Target sequence, a DUF596 domain-containing protein from Comamonadaceae: MIEKMLSDAEYEMVTYYGGGRSLYALWDSWENSESQSFETRRDTFVWILERLLREGRIKLHKNGVFWNSPIDEQIETFRNGFPISERDADERCTKPGAEPAYEGVGMNVWWFLDICPAGVAWREVDGSYAIAD

Starting sequence of the 78-residue minibinder: SKREAVVKQILLDVEFIKLMKQMKRAGITMEEIDQYNERMLKLIRIVRNKNSTDEEREEAIKQMKELIEEVKADIAAH

The site combined aromatic and aliphatic target residues (M13, Y16, Y17, Y24, V109, L113) with charged ones (R21, D28, E31, E34, D114). Helix 1 of the binder ran across it, while helix 2 lay near target Y16 and R21. All structures and binding effects described here were computed, and none was measured.

Each trial was built on, and compared with, the best design up to that point, called the baseline. Mutations were carried forward only where stated. Residues belong to the binder unless marked as the target's.

## Trial 1: V6→F and D34→A

V6, in helix 1, grazed target L113, and D34, in helix 2, hydrogen-bonded to target Y16. Checked in silico, the pair looked like a downgrade. F6 found no stable partner, A34 only brushed the tyrosine, and R3 and V7 came away from target W110. Losing the hydrogen bond without a replacement may have contributed, although the two mutations were not separated.

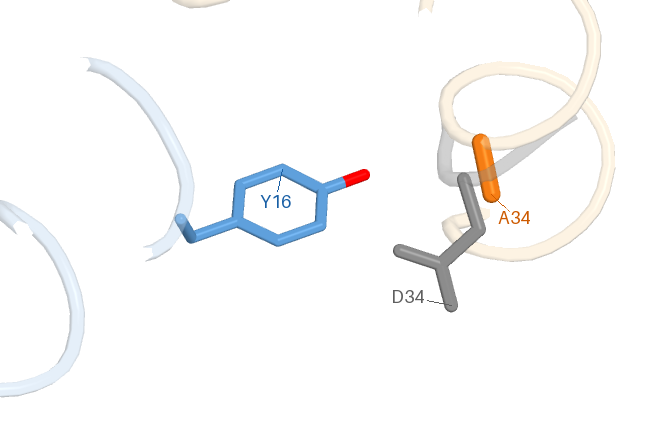
D34→A beside target Y16, with the old side chain in gray, the new one in orange and target residues in blue. The close-ups each come from a single predicted structure, whose polar contacts are dashed; the discussion ignores those that don't recur across predictions.

## Trial 2: D13→P and M20→F

In helix 1, D13 formed a salt bridge with target R21, and M20 rested against target Y17. These mutations made for a far worse predicted binder. The variant could not be placed reliably on the target, so its contacts were unknown. Proline removes the charge and tends to disrupt a helix, a plausible cause, but the bulkier F20 may also have mattered.

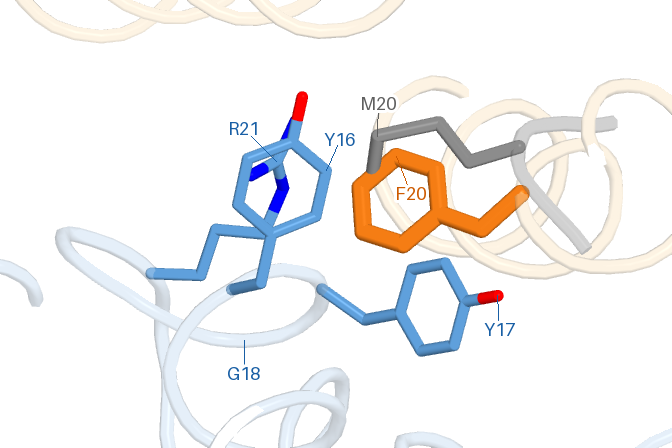
M20→F, with the variant laid onto the baseline's pose, near target Y16, Y17, G18 and R21.

## Trial 3: R25→Q

R25, in helix 1, formed a salt bridge with target E31. In the modelled complex, Q25 was an affinity-reducing change. The shorter, neutral glutamine made no lasting contact, suggesting that the charge pair had been useful.

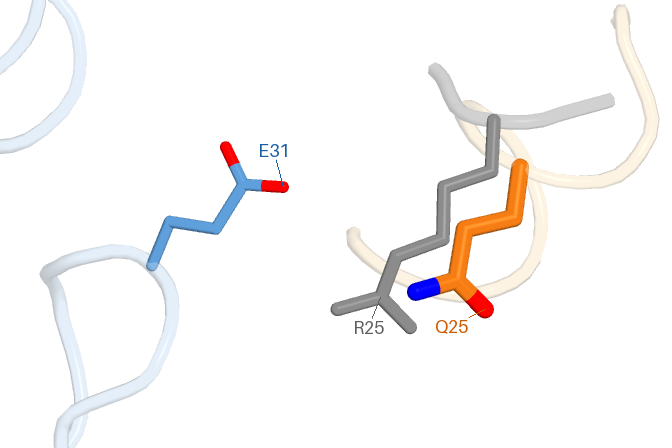
R25→Q beside target E31.

## Trial 4: N37→K

N37, in helix 2, hydrogen-bonded to target R21. With lysine there, the binder was expected to bind less tightly. K37 lay against target Y16 and bonded to its backbone, but the link to the arginine was gone, as were the contacts of R3 and V7 with target W110. A positive side chain was probably a poor neighbor for target R21.

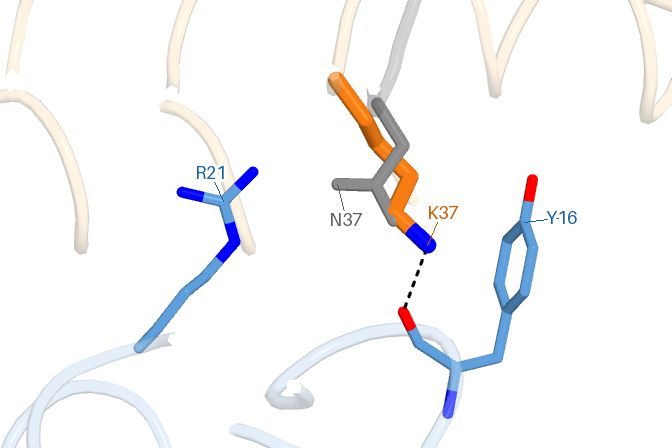
N37→K with target Y16 and R21.

## Trial 5: I10→L

I10, in helix 1, sat among target Y24, V109 and L113. All told, the leucine variant was predicted to bind more strongly, and it became the baseline. L10 kept target Y24 and V109 but left L113, while the neighboring L11 gained contact with target Y24. The different branching may have seated the helix better, though the contacts offered no clear explanation.

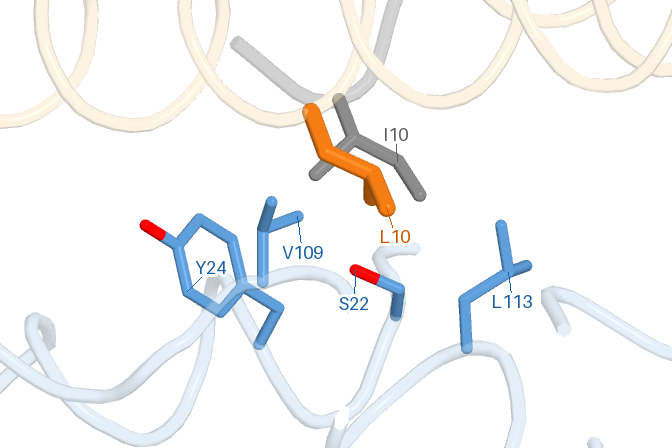
I10→L among target S22, Y24, V109 and L113.

## Trial 6: V14→K

V14, in helix 1, touched target Y24 and D28. Checked in silico, the mutation looked like a wash. K14 formed a salt bridge with target D28, but the binder shifted, parting K14 and L11 from target Y24 and L10 from target V109. The new charge pair may have been offset by lost hydrophobic contact.

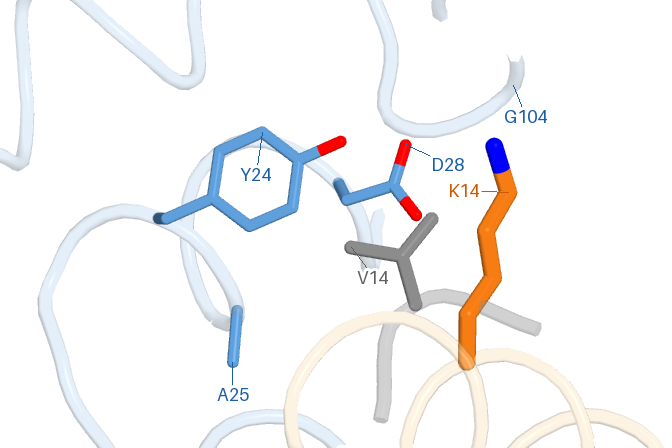
V14→K near target Y24, A25, D28 and G104.

## Trial 7: M40→D

M40, in helix 2, made only marginal contact with target R21. Against the target, aspartate made for a worse predicted binder. D40 did form a salt bridge with the arginine, but L10 and L11 both lost target Y24. With D13 already paired to that arginine, another acid may have added too little to compensate.

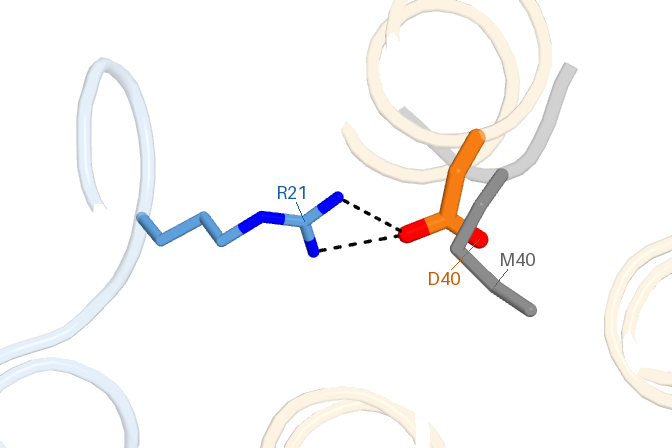
M40→D beside target R21.

## Trial 8: M20→E and M40→Q

M20 lay against target Y16 and Y17, and M40 skimmed target R21. In the modelled complex, the double mutation sharply reduced affinity. E20 retained only target Y17, and Q40 remained peripheral. Further along, V7 lost target W110 and L10 lost target V109. A carboxylate was probably a poor substitute for methionine against aromatic rings, although Q40 could have shared the cost.

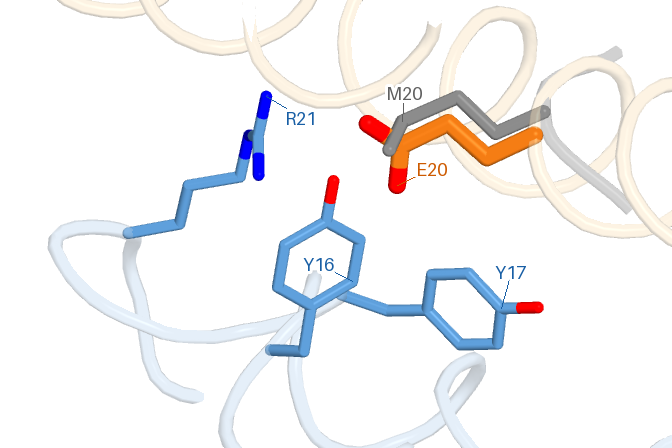
M20→E with target Y16, Y17 and R21.

## Trial 9: D13→N and D34→E

D13 paired with target R21, while D34 touched and hydrogen-bonded to target Y16. With both mutations, the binder was expected to bind far less tightly. N13 kept a hydrogen bond to the arginine but could not form a salt bridge, and the longer glutamate at position 34 scarcely met the tyrosine. Both substitutions were conservative, yet each gave up a specific interaction, and either could have driven the decline.

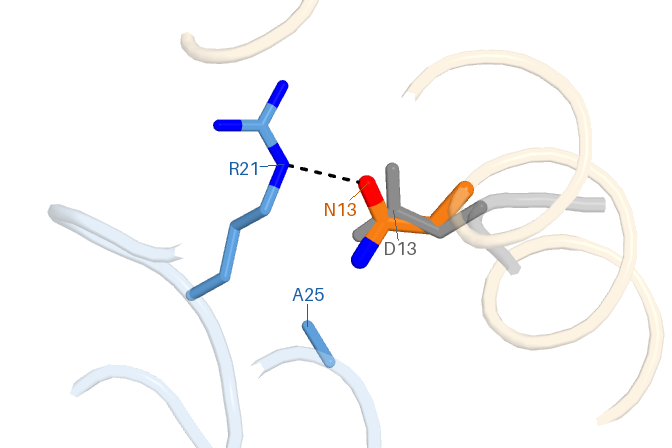
D13→N near target R21 and A25.

## Trial 10: D34→T and N37→D

These helix 2 residues hydrogen-bonded to target Y16 and R21, respectively. All told, the variant was predicted to bind more weakly. T34 still hydrogen-bonded to the tyrosine, and D37 formed a salt bridge with the arginine, so the contacts did not readily explain the loss. As in trial 7, an extra acid beside target R21 came with no net benefit.

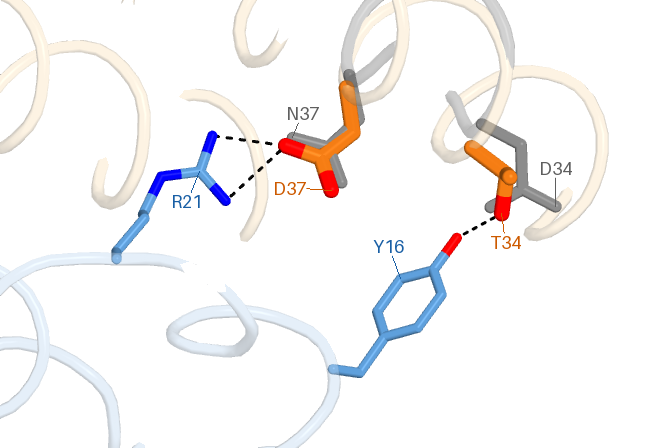
D34→T and N37→D with target Y16 and R21.

## Trial 11: V14→K and D34→M

V14 contacted target Y24 and D28, and D34 was hydrogen-bonded to target Y16. Checked in silico, the pair looked like an upgrade, and it became the baseline. K14 lay along target Y24 and V105 and formed salt bridges with target D28 and E34, despite the nearby positive charge of target R41. M34 rested on target Y16, and N37 gained a bond to that residue's backbone.

Because V14→K alone had been neutral, the gain probably required M34, either by itself or together with the lysine. A long, flexible, nonpolar side chain may have suited the tyrosine ring better than aspartate did.

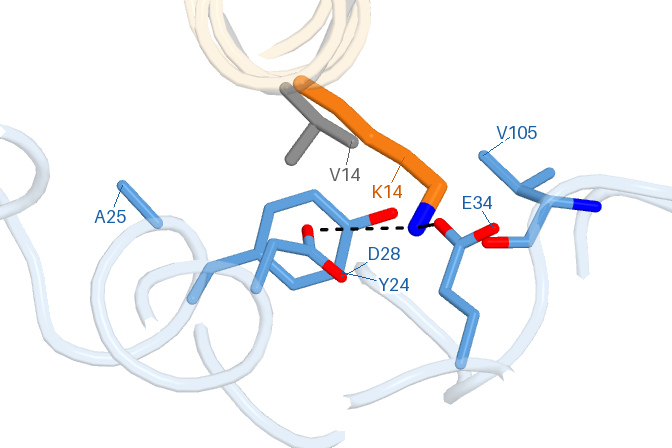
V14→K with target Y24, A25, D28, E34 and V105.

## Trial 12: R3→I and V7→L

Near the start of helix 1, R3 touched target W110 and paired with target D114, while V7 met target Y102 and W110. The mutations made for a worse predicted binder. I3 had no persistent contact, and L7 exchanged target W110 for L113. The missing salt bridge was a likely contributor, though leucine's effect was not isolated.

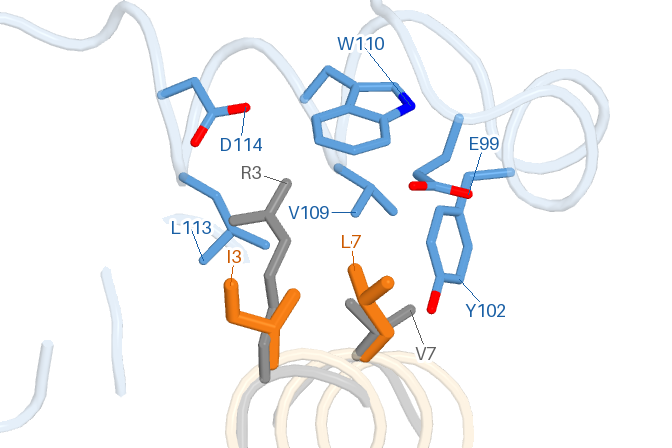
R3→I and V7→L near target E99, Y102, V109, W110, L113 and D114.

## Trial 13: R3→E and K21→R

R3 was paired with target D114. K21, in helix 1, lay against target Y17 and hydrogen-bonded to the backbone of target D28 and W30. In the modelled complex, this was a strongly affinity-reducing change. E3 disengaged from the target. The arginine at position 21 kept target Y17 and D28 and added a salt bridge to target E34, but lost the bond to target W30. Placing an acid near target D114 was the more obvious liability, although the arginine may have contributed.

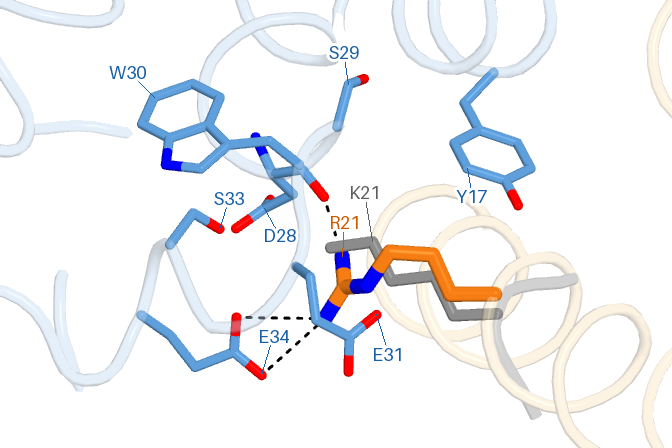
K21→R with target Y17, D28, S29, W30, E31, S33 and E34.

## Trial 14: L10→I and K21→M

L10 contacted target Y24 and V109, while K21 touched target Y17 and bonded to the target's backbone. With these mutations, the binder was expected to bind more tightly, and both entered the baseline. M21 gave up the hydrogen bonds and nestled against target Y17, S29, W30 and E31. I10, the original residue, touched target Y24 and L113, and Q9 gained a hydrogen bond to target Y24.

Leucine had been preferred at position 10 in trial 5, which pointed toward methionine's broad packing as the source of the gain. The surrounding sequence had since changed, however, so this remained an inference.

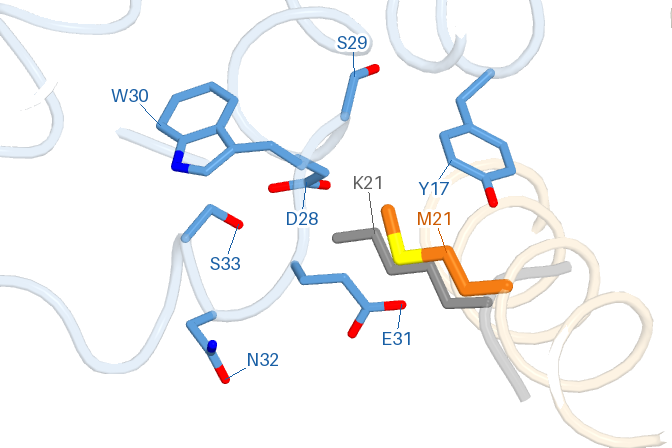
K21→M among target Y17, D28, S29, W30, E31, N32 and S33.

## Trial 15: R3→K

R3 now contacted the target only through its salt bridge with D114. All told, the lysine variant was predicted to bind about as strongly. K3 preserved the bridge and also touched target E99. Together with trials 12 and 13, this suggested that positive charge mattered more here than the choice of basic residue.

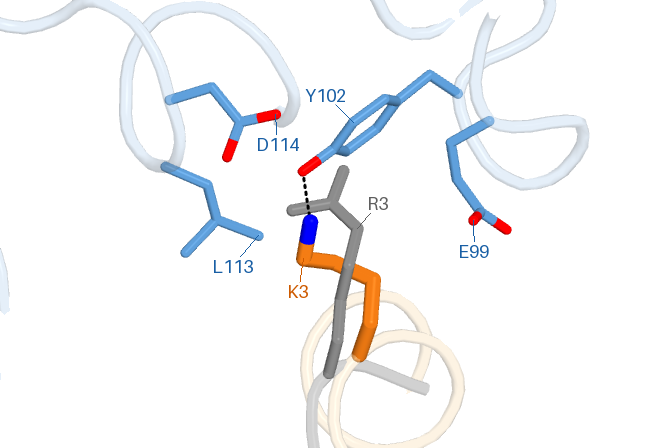
R3→K near target E99, Y102, L113 and D114.

## Trial 16: V7→E

V7 rested against target V109. Checked in silico, the mutation looked roughly neutral. E7 kept that contact and added a hydrogen bond to target W110. The bond may have just repaid the cost of bringing a charge next to a hydrophobic surface.

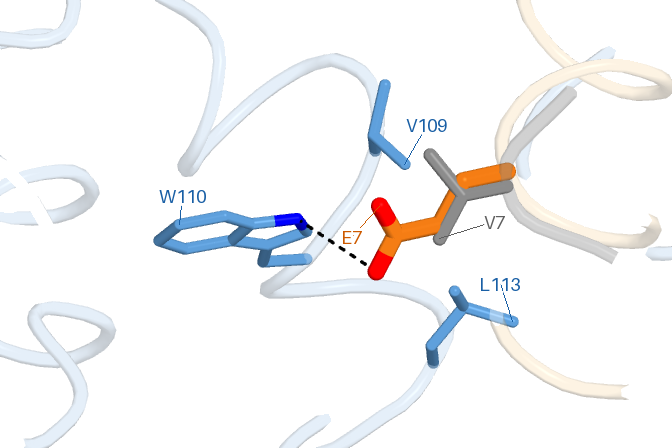
V7→E with target V109, W110 and L113.

## Trial 17: V7→M and M21→V

V7 touched target V109, and M21 spanned target Y17, S29, W30 and E31. The pair made for a far worse predicted binder. M7 extended to target A101 and Y102, but V21 retained only target Y17, and I10 lost target L113. Valine was probably too short to reach across methionine's pocket, though a penalty from M7 could not be excluded.

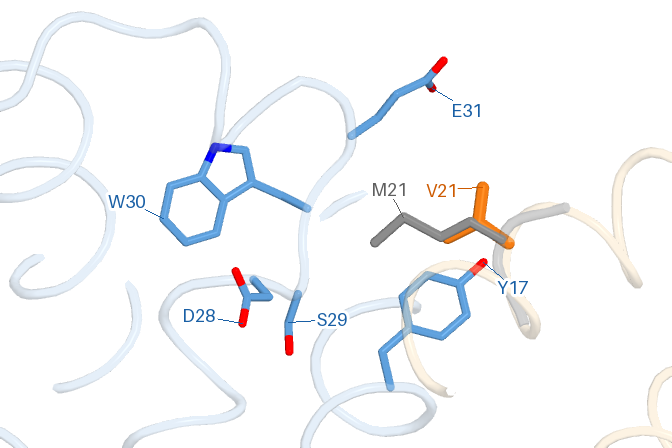
M21→V with target Y17, D28, S29, W30 and E31.

## Trial 18: K14→R and K24→P

K14 lay against target Y24 and N108 and paired with target D28. K24, late in helix 1, touched target M13. In the modelled complex, the two mutations reduced affinity. R14 formed salt bridges with target D28 and E34 but left target Y24 and N108. P24 lost target M13 and merely brushed target Y17. Either helix strain from proline or the altered packing at position 14 could have been responsible.

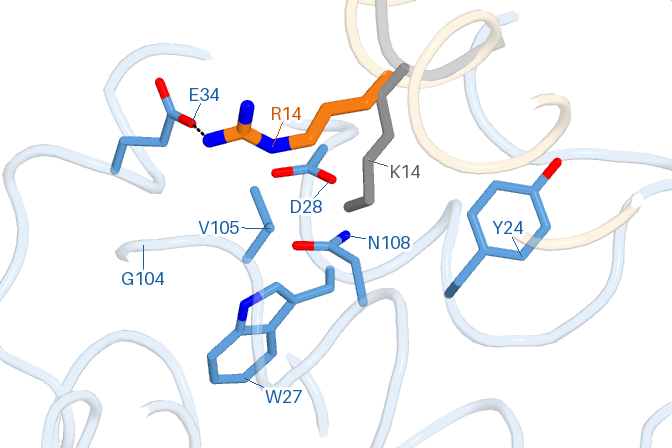
K14→R with target Y24, W27, D28, E34, G104, V105 and N108.

## The final design

The best design overall came from trial 14 and had the sequence: SKREAVVKQILLDKEFIKLMMQMKRAGITMEEIMQYNERMLKLIRIVRNKNSTDEEREEAIKQMKELIEEVKADIAAH

It differed from the start by V14→K, K21→M and D34→M, position 10 having returned to isoleucine. It was predicted to bind far better than the starting design, and its interface was modelled with confidence.

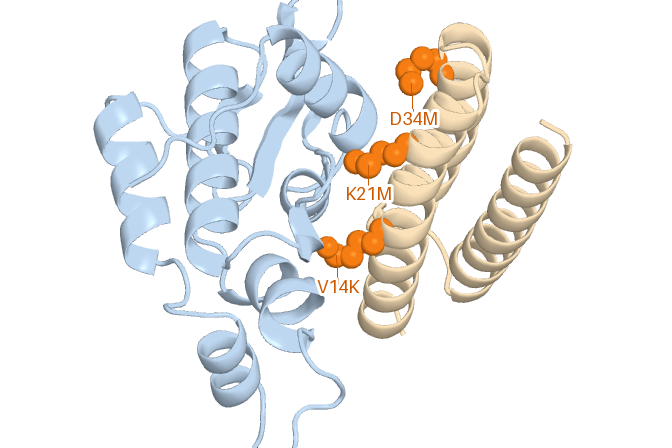
The final complex, with the target in pale blue, the binder in pale orange and the side chains that differ from the start as orange spheres.

## What the predictions favored

The predictions favored nonpolar side chains against the target's tyrosines: isoleucine or leucine at position 10 for target Y24, methionines at 20 and 21 for target Y17, and methionine at 34 for target Y16. Position 21 appeared to need enough length to reach target S29 through E31. The evidence for all these methionines came from paired mutations.

Around this packing, the favored polar residues were arginine or lysine at position 3 for target D114, D13 and a neutral N37 for target R21, and R25 for target E31. K14 paired with target D28, but was part of an improvement only alongside M34. Position 7 accepted valine or glutamate.

The predictions disfavored variants that broke the existing salt bridges, put proline in helix 1, shortened position 21, or added charge of either sign near target R21. A new salt bridge was not sufficient for a predicted gain, particularly when contact with target Y24 was lost in exchange.